# Fitting a nanobody to a bacterial DUF5615 protein

How does a binder cover a surface where charged and greasy side chains sit side by side? Nonpolar groups benefit from being buried, while charged groups give up their water reluctantly and usually need a polar partner in return. That is the problem posed by a largely helical site on our target, a bacterial DUF5615 domain-containing protein.

The target sequence is: MKLKLDENIPQSAAMRLAALGYDVDTVLDEQLGGRSDEHVWAAAQAEDRFLVTHDLDFSDTRKFEPGKHAGVLIVRLPDSEQWRVGDHLVAWFSDSDARTWERCMVVATLRKVRVVRGATVQR

The starting binder is a 118-residue nanobody: QVQLVESGGGLVQAGGSLRLSCAASRSISSFLFIGWYRQAPGKQRELVADIVGADTLIYADSVKGRFTIARDNAKNTAYLQMNSLKPEDTAVYYCNALDLSGGRTFLWGQGTQVTVSS

In silico complex, binder last:
Amino acid sequence: MKLKLDENIPQSAAMRLAALGYDVDTVLDEQLGGRSDEHVWAAAQAEDRFLVTHDLDFSDTRKFEPGKHAGVLIVRLPDSEQWRVGDHLVAWFSDSDARTWERCMVVATLRKVRVVRGATVQR
Amino acid sequence: QVQLVESGGGLVQAGGSLRLSCAASRSISSFLFIGWYRQAPGKQRELVADIVGADTLIYADSVKGRFTIARDNAKNTAYLQMNSLKPEDTAVYYCNALDLSGGRTFLWGQGTQVTVSS
Repeated sequence: MKLKLDENIPQSAAMRLAALGYDVDTVLDEQLGGRSDEHVWAAAQAEDRFLVTHDLDFSDTRKFEPGKHAGVLIVRLPDSEQWRVGDHLVAWFSDSDARTWERCMVVATLRKVRVVRGATVQR
Repeated sequence: QVQLVESGGGLVQAGGSLRLSCAASRSISSFLFIGWYRQAPGKQRELVADIVGADTLIYADSVKGRFTIARDNAKNTAYLQMNSLKPEDTAVYYCNALDLSGGRTFLWGQGTQVTVSS
């Protein structure tokens, strides 16, 4: 599974996710830092990479229809937990269920993970 | 209940060395990661070093080449060797782990103070 991490996710998280066997890119490694959300999204889609971001704009399923894109995880952590976002990402992506999130819209909080799948996706 | 206990902190002059230990109350072979965060006064806690899976070692840029993380599964202990210490390394150092057994539990030690005098 190929991942792309938004600029606000630390490089240490990328290295830790790669240790789990994911193919991980970051916005900073591709010199996309400071680019609009539309540029980051387009880069992820062109590379068929699952996007990891804090940006709730990607939760609009009318604009970003599940099953029609490479997939996205929207990280919803309180400010008090942002300093260890890498720990949370490693915990979420260590679950074998995470390998099924391709082409889905996923919202993860401390309490739960919600997966929105495309209408034609078999379970 | 799994516990992490740090030891080896203290006062040391700049350029000196310390070795921190993190002893777990059960096997660390079930840990997805074990490593160290630190928190300097007035600063946010930051990742220092981590062992992910069997032997993938990860370091913050600020400690690369000076700190070495290792583990001894037979002793259920992780170690942080800190060489060429600088005053900027002064912090409380926390052992941190994710235990995959029993439902994916985050574990934290109580912290050990490291003070580097100039």

Every structure and outcome here reflects how a computer model sees the interface, and none comes from a lab measurement. Residues are numbered sequentially along each chain, without an antibody numbering scheme.

The nanobody meets the target with its three binding loops, CDR1 to CDR3, and part of its framework. Each trial mutates the incumbent, meaning the best design so far.

1. What do N96→D and L98→T do in CDR3? Binder N96 hydrogen-bonds to target D87, and L98 rests against target A91. Computed binding goes down sharply, so the starting design stays. The variant cannot be placed on the target with confidence. A carboxylate beside D87 probably repels it, and threonine offers A91 less nonpolar surface, but the two effects cannot be separated.

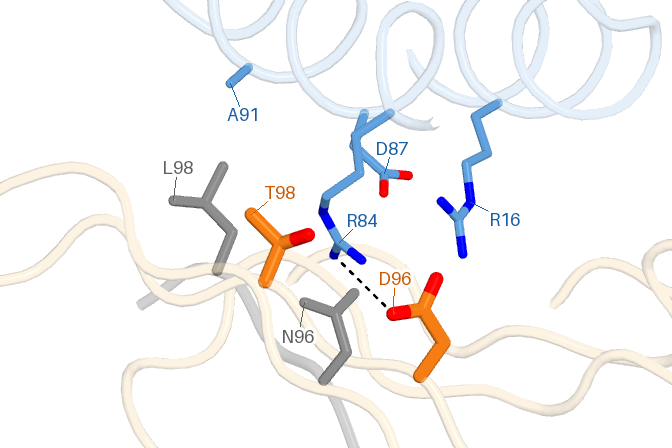
N96→D and L98→T are shown with old side chains in gray, new ones in orange, and target R16, R84, D87 and A91 in blue. The close-ups each come from a single predicted structure, whose polar contacts are dashed; the discussion ignores those that don't recur across predictions.

2. How does I58→A fare alongside R104→K? In CDR2, I58 lies against target M15 and R16, while R104 in CDR3 touches target S94 and D95 and hydrogen-bonds to the serine. The pair is computed to be unfavorable and is dropped. A58 only grazes its neighbors, whereas K104 hydrogen-bonds to S94 and the backbone of target A91. Lost packing at 58 is a plausible cause, though the lysine may contribute.

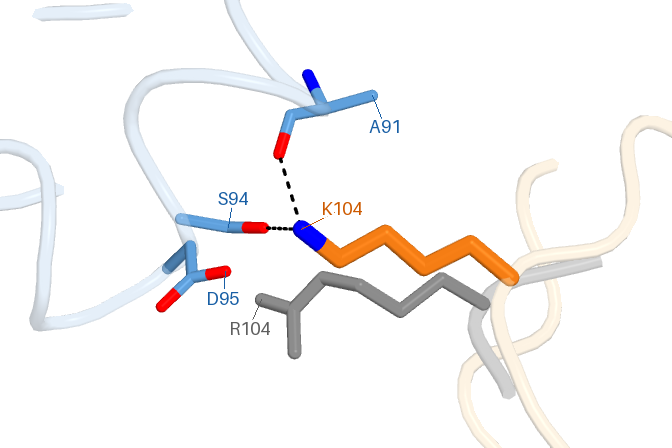
R104→K is shown beside target A91, S94 and D95.

3. What happens with L32→V and G53→L? L32 in CDR1 contacts target L20 and V90, and G53 in CDR2 has no consistent partner. Computed binding goes up, and both mutations enter the incumbent. L53 now covers L20, and V32 sits against target S94. Elsewhere, binder L98 reaches V90 and R104 gains a salt bridge to target D95. The loops may share the nonpolar surface better this way, although neither mutation can take the credit alone.

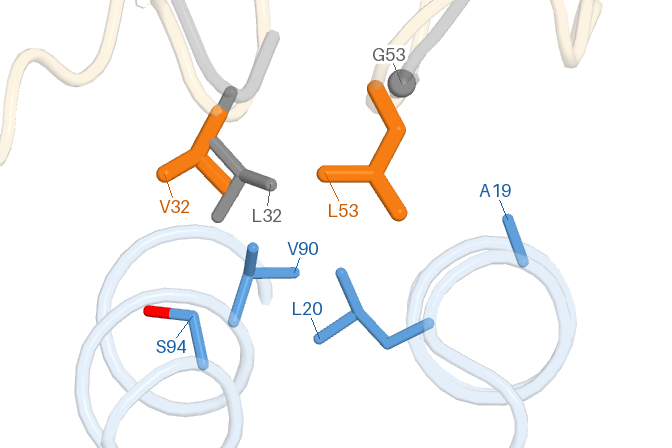
L32→V and G53→L appear with target A19, L20, V90 and S94.

4. What does D50→S do in CDR2? Binder D50 forms a salt bridge with target R16. The mutation is computed to be strongly unfavorable, and the incumbent stands. No reliable bound arrangement emerges, possibly because serine is too short to give the arginine a polar partner.

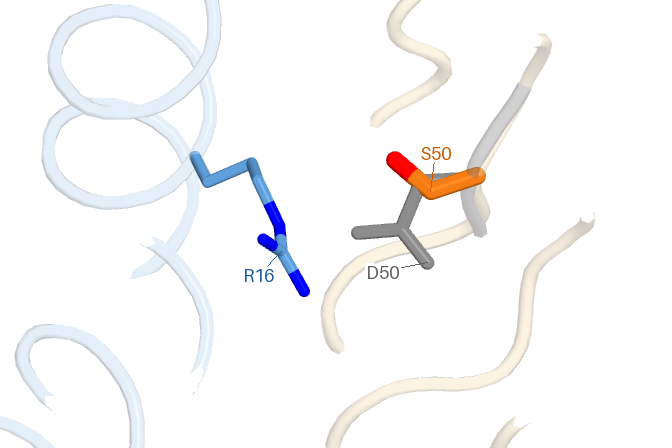
D50→S is shown near target R16, with the variant laid onto the earlier design's pose.

5. How does the interface respond to T56→L? This CDR2 threonine leans on target A19. Computed binding falls steeply, so threonine stays. With no trustworthy placement of the variant, the reason is a guess: leucine may be too bulky for this spot.

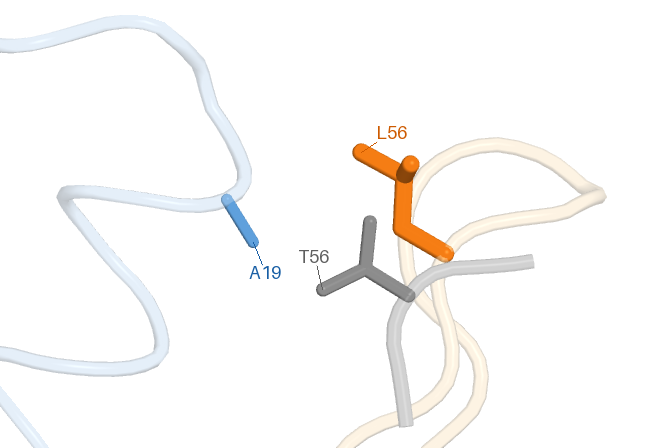
T56→L is shown next to target A19.

6. What comes of R104→V with F106→K in CDR3? R104 touches target A91, hydrogen-bonds to its backbone and pairs with target D95, while F106 lies across target D87, H88 and A91. Together they are computed to be highly unfavorable, and neither is kept. The prediction settles on no convincing complex. Lysine might complement D87 in charge, but it probably replaces a broad ring poorly, and valine cannot make arginine's polar contacts.

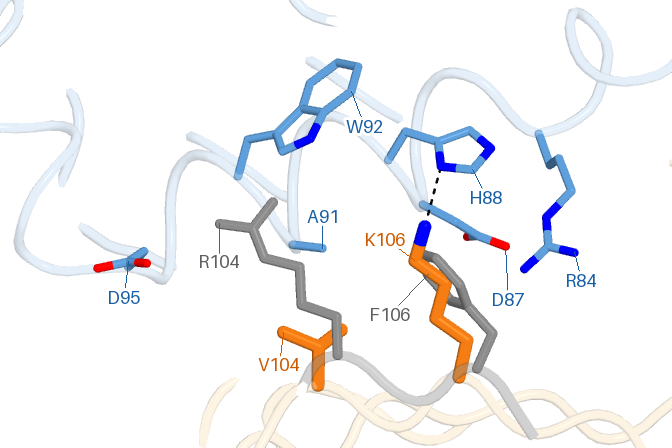
R104→V and F106→K appear with target D87, H88, A91, D95 and their neighbors.

7. What about R104→H alone? The binder arginine again starts with its contacts to target A91 and its salt bridge to target D95. Computed binding rises, and H104 joins the incumbent. The histidine hydrogen-bonds to target S94 and rests against D95. The salt bridge is evidently dispensable in the prediction, though the contacts do not show why this exchange comes out ahead.

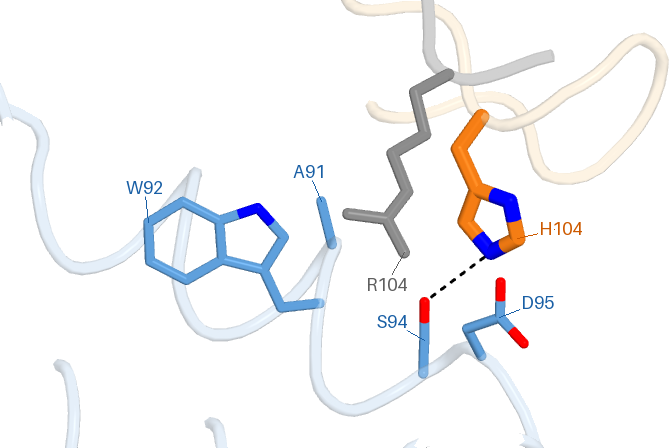
R104→H is shown with target A91, W92, S94 and D95.

8. How do V32→Y and I58→L fare? V32 in CDR1 touches target S94, and I58 in CDR2 contacts target M15 and R16. The result is a large drop in computed binding, and both are discarded. The variant's position on the target is uncertain. Tyrosine may crowd the interface, or leucine's different branching may spoil the fit at 58.

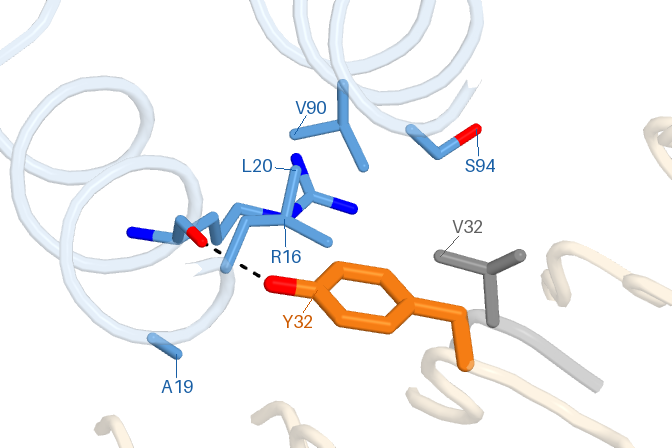
V32→Y appears among target R16, A19, L20, V90 and S94.

9. What if I58→L comes with F106→G? Binder I58 sits on target M15 and R16, and F106 covers target D87, H88 and A91. This combination is computed to be very unfavorable, leaving the incumbent in place. There is no dependable complex to inspect. Glycine removes the ring and may loosen CDR3, but I58→L cannot be cleared of blame.

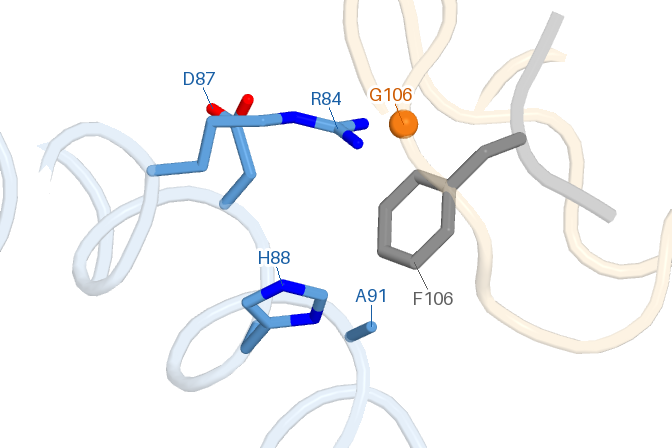
F106→G is shown with target R84, D87, H88 and A91.

10. What is the effect of D50→Q? The CDR2 aspartate is the salt-bridge partner of target R16. The mutation is computed to be favorable and is carried forward. Q50 both hydrogen-bonds to R16 and lies against it, while binder F33 loses a contact with that arginine. Set beside the serine result, this suggests that a polar group with enough reach matters more than a negative charge.

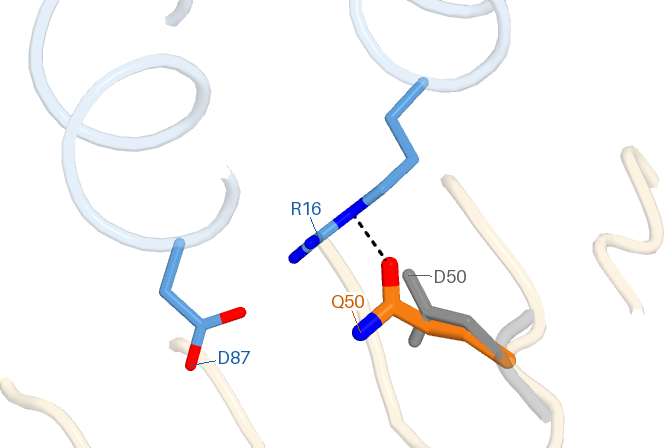
D50→Q is shown beside target R16 and D87.

11. What follows from V32→L and H104→Q? Binder V32 touches target S94, and H104 hydrogen-bonds to that serine while contacting target A91 and D95. Computed binding goes far down, and the incumbent holds. The nanobody is modelled in a different orientation, with L32 against target V107 and R114, and Q104 on target T61, where it makes a backbone hydrogen bond. The move suggests a weakened fit at the original site, without revealing which mutation is responsible.

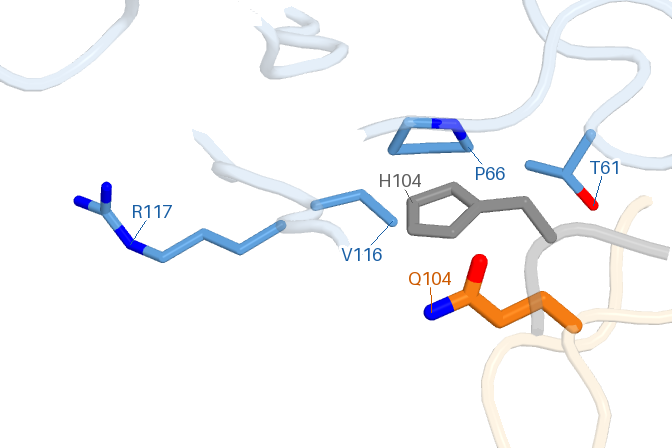
H104→Q appears with target T61, P66, V116 and R117, with the earlier binder laid onto the variant's pose.

12. Where do T56→S and H104→Y lead? T56 in CDR2 contacts target A19, and H104 in CDR3 meets target A91, S94 and D95. Computed binding is essentially unchanged, so the incumbent is retained. S56 hardly reaches A19, while Y104 lies against A91 and D95 and hydrogen-bonds to the aspartate's side chain and backbone. A loss may offset a gain, or both mutations may be nearly neutral.

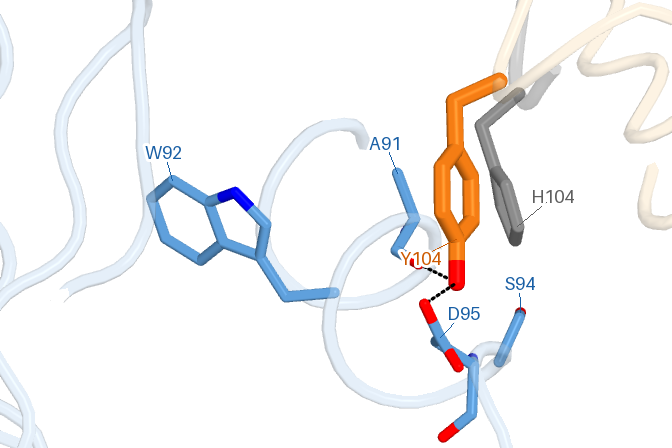
H104→Y is shown with target A91, W92, S94 and D95.

13. What does F106→L do by itself? The CDR3 ring spans target D87, H88 and A91. The swap is computed to be unfavorable, and phenylalanine stays. L106 makes only glancing contact with D87 and H88. Being nonpolar seems insufficient here, probably because leucine lacks the ring's breadth against the helix.

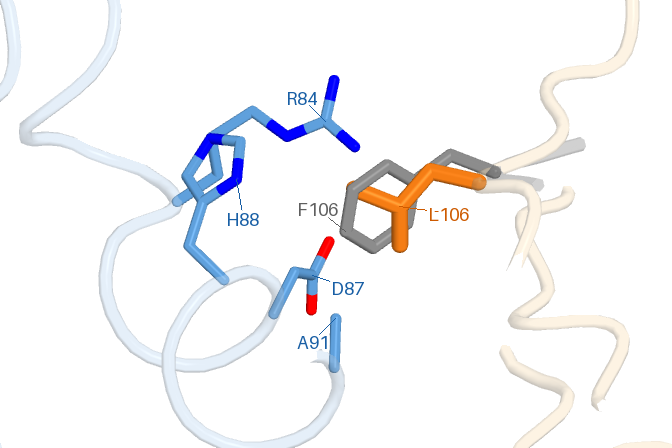
F106→L appears beside target R84, D87, H88 and A91.

14. How does F33→I combine with F106→N? F33 in CDR1 rests on target D87 and V90, and binder F106 covers target D87, H88 and A91. Computed binding drops heavily, so neither mutation survives. No clear docking geometry is predicted. Removing both rings probably leaves this helix poorly covered, though the share due to position 33 is unknown.

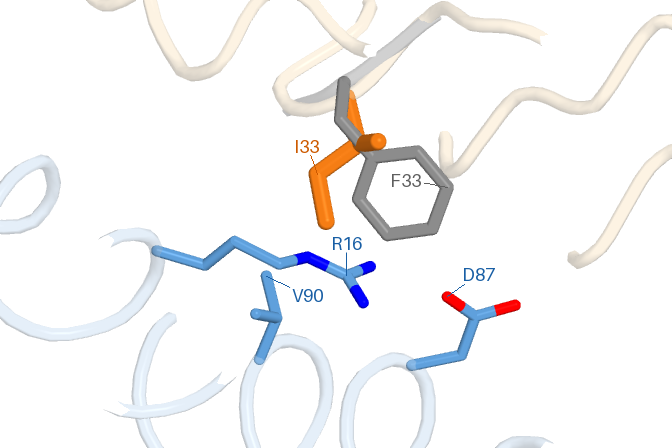
F33→I is shown with target R16, D87 and V90, with the variant laid onto the earlier design's pose.

15. What changes with V52→N? This CDR2 valine nestles against target R16 and A19. The mutation is computed to be strongly unfavorable and is set aside. N52 hydrogen-bonds to the backbone of A19, and R16 gains a hydrogen bond from binder Y37 and a contact from binder L47. However, binder L53 leaves target L20, and binder Q44 leaves target W83. The new polar bonds apparently fail to repay the lost packing.

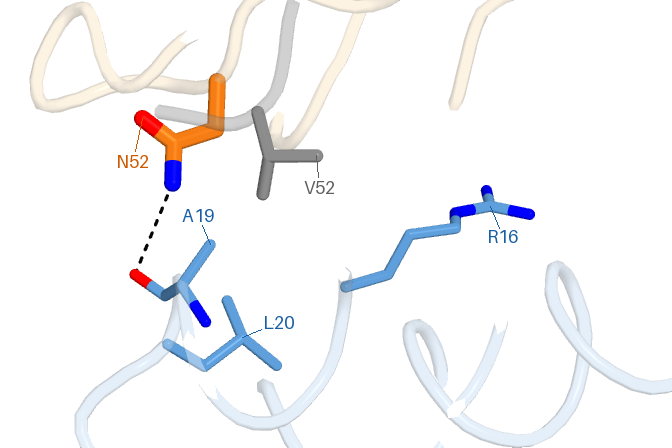
V52→N is shown near target R16, A19 and L20.

16. How does H104→K compare? The CDR3 histidine touches target A91 and D95 and hydrogen-bonds to target S94. Computed binding holds about level, and histidine stays. K104 lies against D95 and forms a salt bridge with it, which may compensate for the contacts it gives up.

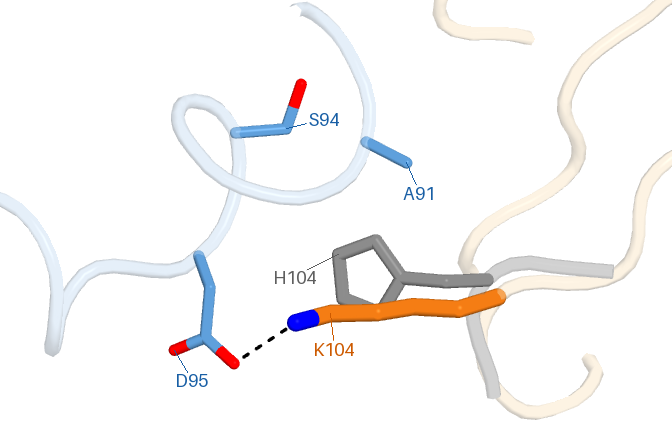
H104→K appears with target A91, S94 and D95.

The best design overall is the incumbent from trial 10, which carries L32→V, D50→Q, G53→L and R104→H. Its computed binding is far better than the starting design's, and its interface is predicted with confidence.

Its sequence is: QVQLVESGGGLVQAGGSLRLSCAASRSISSFVFIGWYRQAPGKQRELVAQIVLADTLIYADSVKGRFTIARDNAKNTAYLQMNSLKPEDTAVYYCNALDLSGGHTFLWGQGTQVTVSS

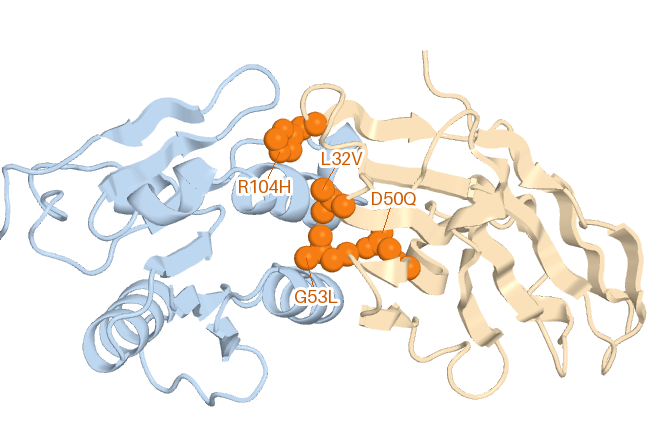
The whole final complex is shown with the target in pale blue, the binder in pale orange and the side chains that differ from the start as orange spheres.

So what does this target want from a binder? Along the helix bearing target M15, R16, A19 and L20, the predictions favor a polar partner for the arginine surrounded by well-fitted packing. At binder position 50, glutamine does better than aspartate, and serine does far worse. V52, T56 and I58 supply the packing, along with L53, which is favored in combination with V32. Asparagine at 52 and leucine at 56 each carry a large predicted cost.

Along the helix bearing target D87, H88, V90 and A91, the predictions favor a broad aromatic ring at binder position 106, where even leucine falls short. Binder F33 and L98 add nonpolar cover, and N96 gives D87 a neutral hydrogen-bonding partner, although these three are only tested in paired mutations. Framework Y37 also hydrogen-bonds to D87 and joins Q44, R45 and W108 around target W83, a modelled patch that no trial mutates.

Near target S94 and D95, binder position 104 has more freedom among side chains that make polar contacts. Histidine is favored over arginine, lysine does about as well as histidine, and so does tyrosine when paired with S56. Across the site, the predictions favor keeping the close packing intact and avoiding trades that give it up for an extra charge or hydrogen bond.